User: The target is the PTB domain of human epidermal growth factor receptor kinase substrate 8-like protein 1: QYPVNHLVTFCLGEDDGVHTVEDASRKLAVMDSQGRVWAQEMLLRVSPDHVTLLDPASKEELESYPLGAIVRCDAVMPPGRSRSLLLLVCQEPERAQPDVHFFQGLRLGAELIREDIQGALHNYRSGRGE

The starting binder is a nanobody: EVQLVESGGGLVQPGGSLRLSCAASGFTFDPKDWIHWVRRAPGKGEELVARIRPGSGNTYYADSVKGRFTISADISKNTAYLQMNSLRVEDTAVYYCARYGLRGDDDSNDGDNYHWGQGTLVTVSS

This is the structural model for those sequences.
């Protein structure tokens, strides 16, 4: 489990011109400069079939993303940040647009969390013959 | 059309109380989301004052307001509240209600996880 701050979540879509990861990073930077980013501490757990977010105090599951829904996992450095952030793009079957999520690692950096998730994605896809 | 409308602000003396309301229209508060109260004092940036996750009742308070402010939500009335007691001059600010989610908003066009109201002014002054 990784202690992280969730920073923001956006839909990727055409309404505000956020179509790429670069667009999402710029939007985060604008929101940061406006004081509109409110870090919320969570635990991020990587399992063989899900990435799960938990409340640190109650351990309540806040969200869970099946590995099959994760279309992208990167470590990125948006403008105005001195540490890389974890970027996760999820396309749920019931949603018209994918969501992009930004997390900040609290003890371990985004690159290490990215490697863990990408290892889990590799194993998941190999087990399914993908 | 998605809206959050705050009310209940006003002028109050130190030690007094106010109750702020935040009514949602155009969407329904999701029990899995958070409702935030954020304030902007003169010459300062925005500060998260309190938040609640209505489905679990999980709450957070800034240290500056612990023991004095209470956040609550009534999903059946689509409304959130901030009870502010023992008010101090440094509590003077515009108070905003906001919705915070871990998913893009499926009730609106903007897709942001975070929607803001227009704010309500609280002035604590002798």
């Amino acid at each position: 489990q990784y202690p992280v701050n969730h920073l923001v979540t956006f839909c990727l879509g055409e309404d505000d011109g956020v179509h790429t990861v670069e667009d999402a990073s710029r939007k985060l930077a604008v929101m940061d400069s406006q004081g509109r980013v409110w870090a919320q501490e969570m635990l991020l757990r990587v399992s063989p079939d899900h990435v799960t977010l938990l409340d640190p105090a109650s351990k309540e599951e806040l969200e869970s993303y099946p590995l099959g829904a994760i279309v992208r996992c990167d470590a990125v450095m948006p403008p105005g940040r001195s540490r890389s952030l974890l970027l996760l793009v999820c396309q749920e079957p019931e949603r018209a647009q994918p969501d992009v999520h930004f997390f900040q690692g609290l003890r371990l950096g985004a690159e290490l969390i990215r490697e863990d998730i990408q290892g889990a994605l590799h194993n998941y896809r190999s087990g399914r013959g993908e | 059309e998605v809206q959050l409308v705050e009310s209940g602000g006003g002028l109050v003396q130190p030690g007094g109380s106010l109750r702020l309301s935040c009514a949602a229209s155009g969407f329904t508060f999701d029990p899995k989301d958070w409702i935030h109260w954020v304030r902007r004092a003169p010459g300062k940036g925005e500060e998260l004052v309190a938040r609640i996750r209505p489905g679990s009742g999980n709450t957070y308070y800034a240290d500056s307001v612990k023991g004095r402010f209470t956040i609550s939500a009534d999903i059946s009335k689509n409304t959130a509240y901030l009870q502010m007691n023992s008010l101090r001059v440094e509590d003077t600010a515009v108070y905003y209600c906001a919705r915070y989610g871990l998913r893009g908003d499926d009730d609106s066009n903007d897709g942001d996880n975070y929607h803001w109201g227009q704010g309500t002014l609280v002035t604590v002054s002798s």

How does it sit on the target?

Expert: All structures and outcomes here are computed rather than measured, so every statement about binding is a prediction. Numbering runs sequentially along each chain, without an antibody scheme.

In the binder's CDR3, Gly111 and Asn113 pair backbone to backbone with target strand residues Cys11 and Thr9, while Leu102 rests on a largely hydrophobic patch. CDR2 meets the target loop around Glu60, and framework residues surround the target's Trp38.

User: What does Asp112→Leu do in the binder's CDR3?

Expert: Asp112 forms a salt bridge with target Lys27. Predicted affinity rises with the substitution, and this becomes the parent sequence, on which the next step builds. Leucine lies against target Val8, Met31 and Arg36, and binder Asp110 gains a salt bridge to that arginine. This partly nonpolar spot may prefer an uncharged residue.

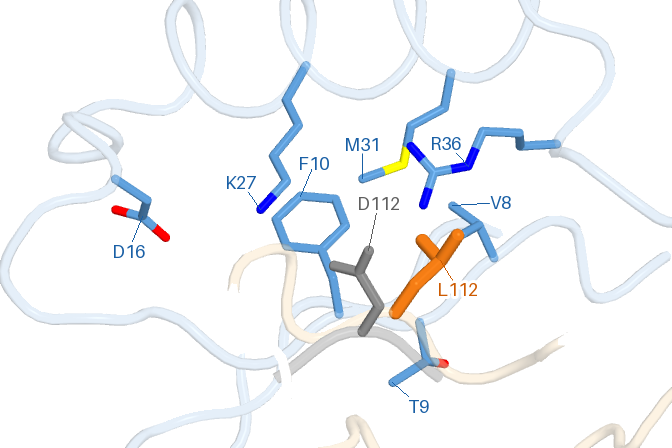
Asp112→Leu near target Val8, Lys27, Met31 and Arg36, with the old side chain gray, the new one orange and target residues blue. Only one of the repeated predictions is pictured each time, with dashes for its possible hydrogen bonds; the text counts only contacts that most of the models share.

User: And Tyr114→Phe, close by?

Expert: In the parent sequence, Tyr114 only grazes target Arg36. The variant scores below the parent and is dropped. Phenylalanine settles against target Trp38, but binder Tyr100 loses its contact with that ring and its hydrogen bonds to the target backbone. That disturbance may outweigh the gains.

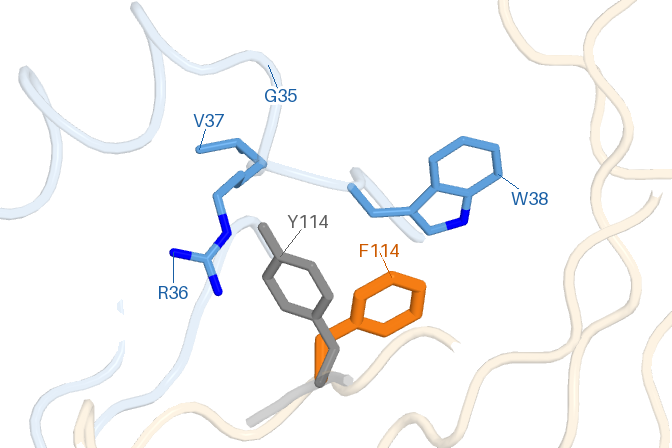
Tyr114→Phe beside target Arg36 and Trp38.

User: What about Tyr114→Gln?

Expert: This replaces the same tyrosine at the edge of target Arg36. The modelled interaction gets slightly stronger, so Gln114 joins the parent sequence. It brushes target Leu7, Arg36 and Trp38, while binder His36 gains a hydrogen bond to that tryptophan. With so little direct contact, the benefit may come from how its neighbours settle.

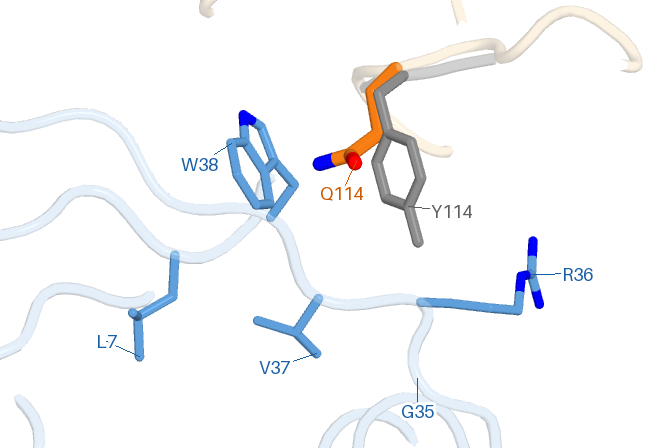
Tyr114→Gln with target Leu7, Arg36 and Trp38.

User: How does Asn58→Ile fare in CDR2?

Expert: Asn58 hydrogen-bonds to target Asp55, Ser58 and Glu60. Predicted affinity is about unchanged, and asparagine stays. Isoleucine leans on target Asp55 and Glu60, so packing perhaps offsets the lost hydrogen bonds.

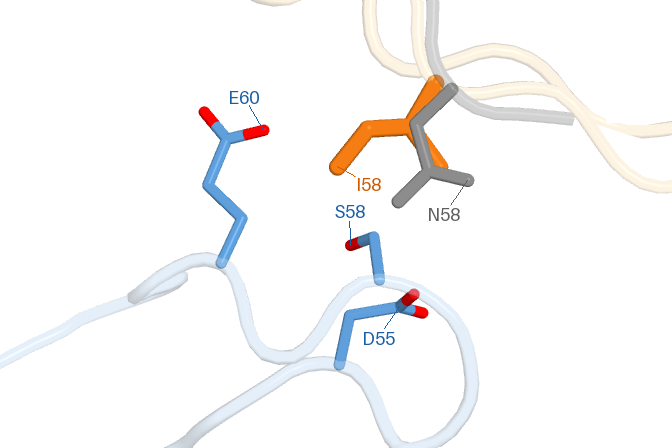
Asn58→Ile beside target Asp55, Ser58 and Glu60.

User: What happens with Arg103→Tyr in CDR3?

Expert: Arg103 makes salt bridges with target Glu63 and Glu92, but also lies against the like-charged target Arg95. The variant scores about level with the parent sequence and is not kept. Tyrosine hydrogen-bonds to both glutamates and contacts target Tyr65 and Arg95. Added packing and relief from repulsion plausibly balance the missing salt bridges.

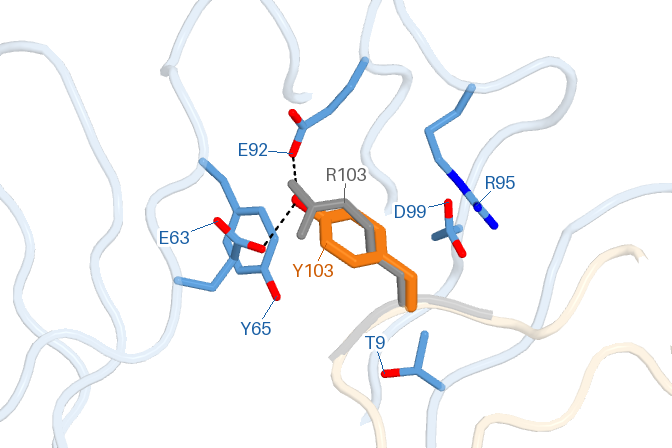
Arg103→Tyr among target Glu63, Tyr65, Glu92 and Arg95.

User: Suppose Leu112→Asp restores the starting residue there?

Expert: Leu112 now touches target Phe10 and Met31. The reversal weakens the modelled interaction, so leucine remains. Aspartate touches the same pair without recovering its salt bridge to target Lys27. Holding a charge against nonpolar side chains probably costs favourable contact with water.

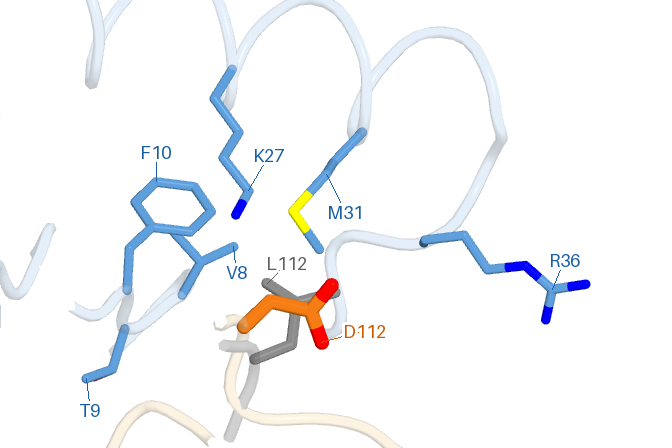
Leu112→Asp near target Phe10, Lys27 and Met31.

User: What does Tyr100→Ala do in CDR3?

Expert: Tyr100 hydrogen-bonds to target His6 and lies against it, along with target Trp38 and Gln40. Predicted affinity falls, and the parent sequence stands. Alanine hardly reaches the tryptophan, and binder His36 and Leu48 lose contacts with it too. A methyl group seems too small to support this part of the interface.

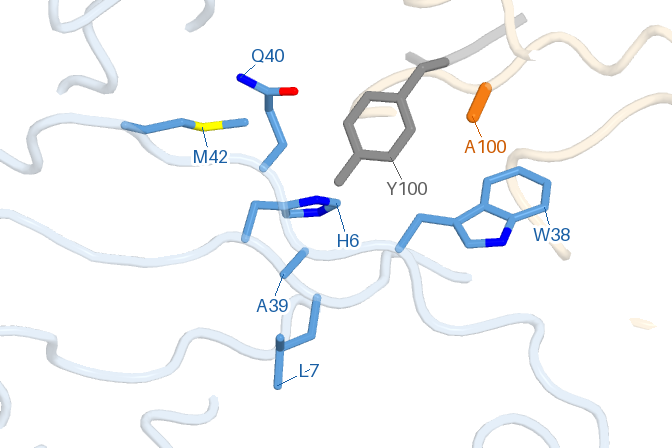
Tyr100→Ala with target His6, Trp38 and Gln40.

User: And Arg53→Tyr in CDR2?

Expert: Arg53 forms a salt bridge with target Glu60, hydrogen-bonds to the backbone of target Glu61 and Leu62, and rests along that stretch. The variant scores far below the parent sequence and is discarded. Tyrosine still touches Glu60 and bonds to the Leu62 backbone, but the salt bridge and the Glu61 bond disappear. A neutral hydroxyl apparently cannot replace a charged group that donates hydrogen bonds in several directions.

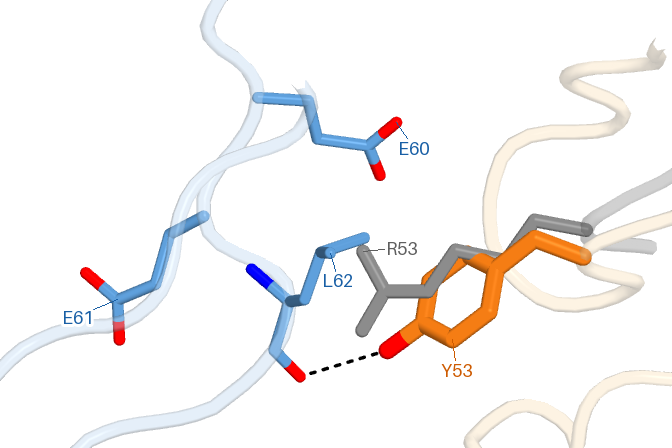
Arg53→Tyr beside target Glu60, Glu61 and Leu62.

User: How does Arg53→Val compare with the parent sequence?

Expert: This step removes the same arginine links to target Glu60, Glu61 and Leu62. The modelled interaction gets much weaker, so Arg53 stays. Valine makes no lasting target contact. Together, these substitutions suggest that the position needs both reach and positive charge.

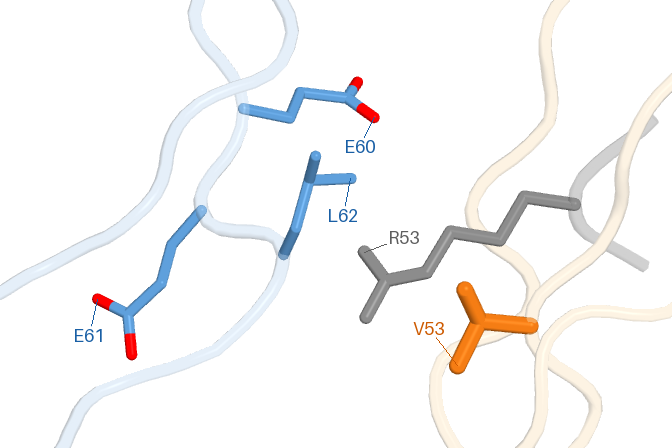
Arg53→Val beside target Glu60, Glu61 and Leu62.

User: What about Trp34→Tyr in CDR1?

Expert: Trp34 sits against target Gln40 and Leu62. Predicted affinity holds roughly steady, and tryptophan is retained. Tyrosine preserves the Leu62 contact and adds a hydrogen bond to target Asp55, so either aromatic ring seems able to cover this surface.

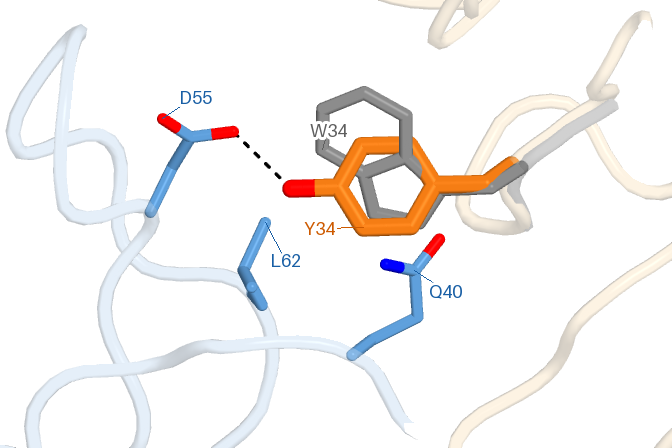
Trp34→Tyr with target Gln40, Asp55 and Leu62.

User: What comes of Tyr100→Ile?

Expert: Tyr100 still has its hydrogen bonds to target His6 and its packing against target His6, Trp38 and Gln40. The variant scores slightly above the parent sequence and takes its place. Isoleucine keeps only the Trp38 contact. Given the alanine result, hydrophobic bulk may matter more here than hydrogen bonding, though the contacts do not explain the small gain.

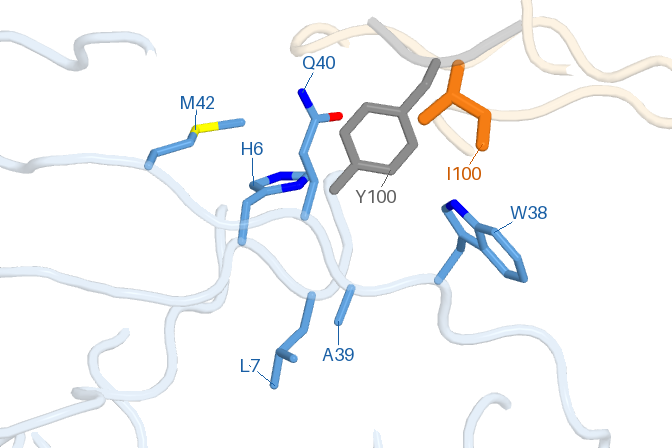
Tyr100→Ile with target His6, Trp38 and Gln40.

User: What does Asn58→Ile do in this parent sequence?

Expert: Here Asn58 hydrogen-bonds to target Ser58 and Glu60. This time predicted affinity falls, and the substitution is left out. Isoleucine touches only Glu60, without the target Asp55 contact it made earlier, and binder Trp34 loses contact with target Gln40. The packing may no longer repay the lost hydrogen bonds, so a substitution's effect can depend on the surrounding sequence.

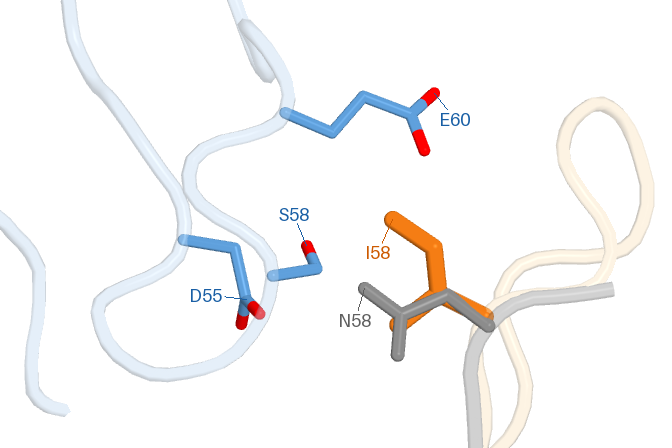
Asn58→Ile near target Asp55, Ser58 and Glu60.

User: And Leu102→Ala in CDR3?

Expert: Leu102 nestles among target His6, Met42, Leu53 and Leu62. The modelled interaction probably gets weaker, although this is uncertain, and leucine is kept. Alanine contacts only target Glu63, and binder Ile100 comes away from target Trp38. Uncovering the hydrophobic patch would be a likely cause of any loss.

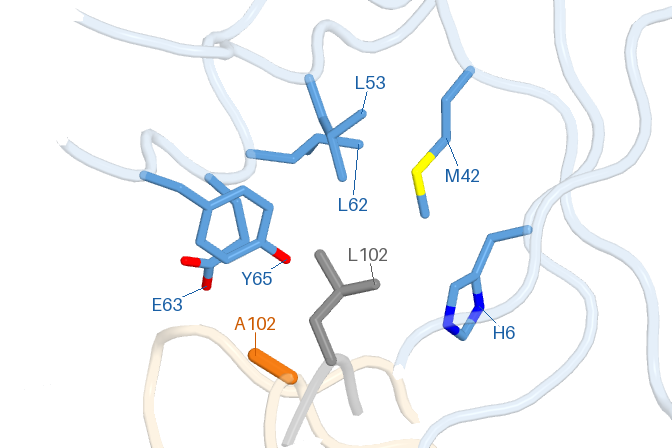
Leu102→Ala among target His6, Met42, Leu53, Leu62 and Glu63.

User: How does Leu112→Ser turn out?

Expert: At this step Leu112 rests on target Met31 and Arg36. Predicted affinity hardly moves, leaving the parent sequence as it is. Serine hydrogen-bonds to Arg36, and binder Gln114 gains contacts with that same arginine. Since a small polar residue does about as well, leucine's advantage over aspartate may owe more to removing the charge than to hydrophobic packing.

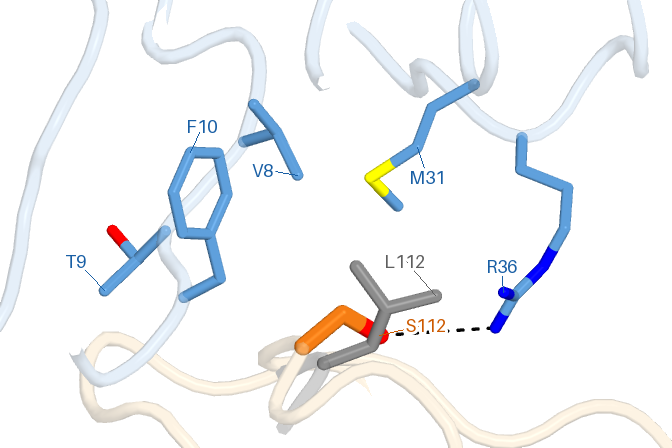
Leu112→Ser near target Met31 and Arg36.

User: What is the effect of Gly104→Arg in CDR3?

Expert: Gly104 uses its backbone to hydrogen-bond with target Arg95 and Asp99. Predicted affinity falls sharply, so glycine remains. Arginine forms a salt bridge with Asp99, touches target Cys11 and bonds to the backbone of target Gln97, but it also comes close to the positive Arg95. Repulsion, crowding or loss of glycine's backbone geometry could outweigh those new contacts.

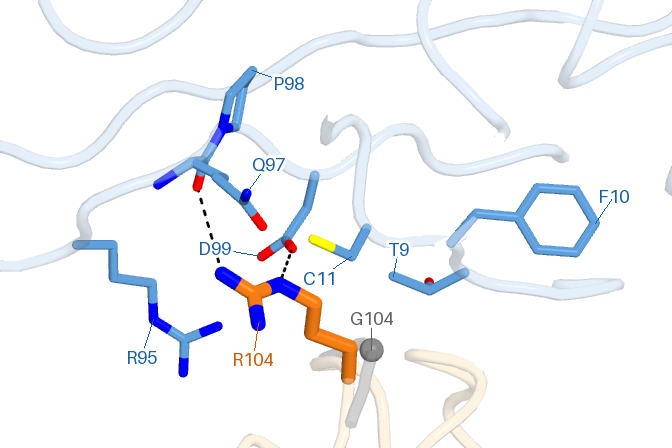
Gly104→Arg with target Cys11, Arg95, Gln97 and Asp99.

User: And Arg103→Tyr, now with Ile100 in the binder?

Expert: Arg103 still bridges target Glu63 and Glu92 beside target Arg95. The modelled interaction is again about as strong as the parent's, and arginine stays. Tyrosine hydrogen-bonds to both glutamates and lies against all three residues, which suggests the same even trade as before.

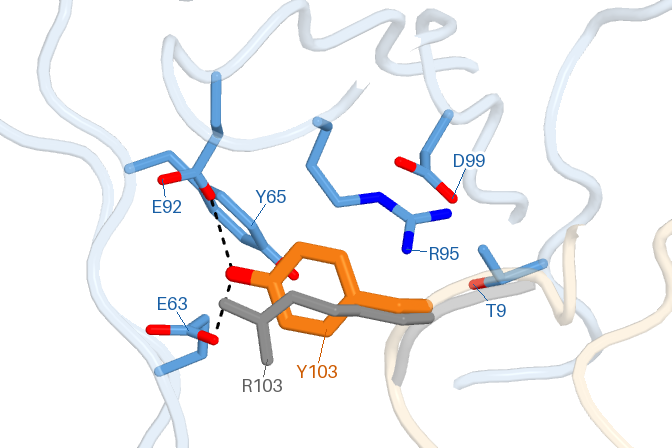
Arg103→Tyr near target Glu63, Glu92 and Arg95.

User: Which design comes out best overall?

Expert: The one carrying Asp112→Leu, Tyr114→Gln and Tyr100→Ile: EVQLVESGGGLVQPGGSLRLSCAASGFTFDPKDWIHWVRRAPGKGEELVARIRPGSGNTYYADSVKGRFTISADISKNTAYLQMNSLRVEDTAVYYCARIGLRGDDDSNDGLNQHWGQGTLVTVSS

It scores far above the starting design, and its interface is predicted with moderate confidence.

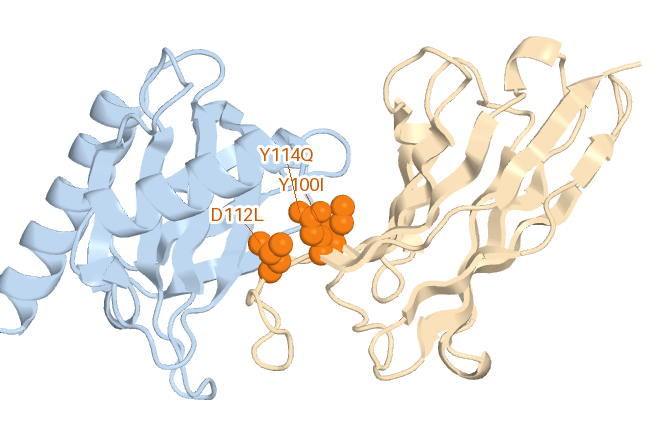
The whole final complex, with the target pale blue, the binder pale orange and the side chains that differ from the start as orange spheres.

User: So what does this target want from a binder?

Expert: The predictions most clearly favor arginine at binder position 53, reaching target Glu60 and the adjoining backbone, and glycine at 104, beside target Arg95 and Asp99. They favor a sizeable hydrophobic residue at binder position 100 against target Trp38, and probably leucine at 102 on the patch around target Met42, Leu53 and Leu62. An uncharged residue suits binder position 112, and glutamine has a slight edge at 114. The final model also retains the CDR3 backbone pairing and framework contacts around target Trp38, though no step tests them directly.

Tyrosine is tolerated at binder positions 34 and 103, while asparagine is safer than isoleucine at 58. The predictions argue against aspartate at 112, alanine at 100 and phenylalanine at 114, and most strongly against tyrosine or valine at 53 and arginine at 104.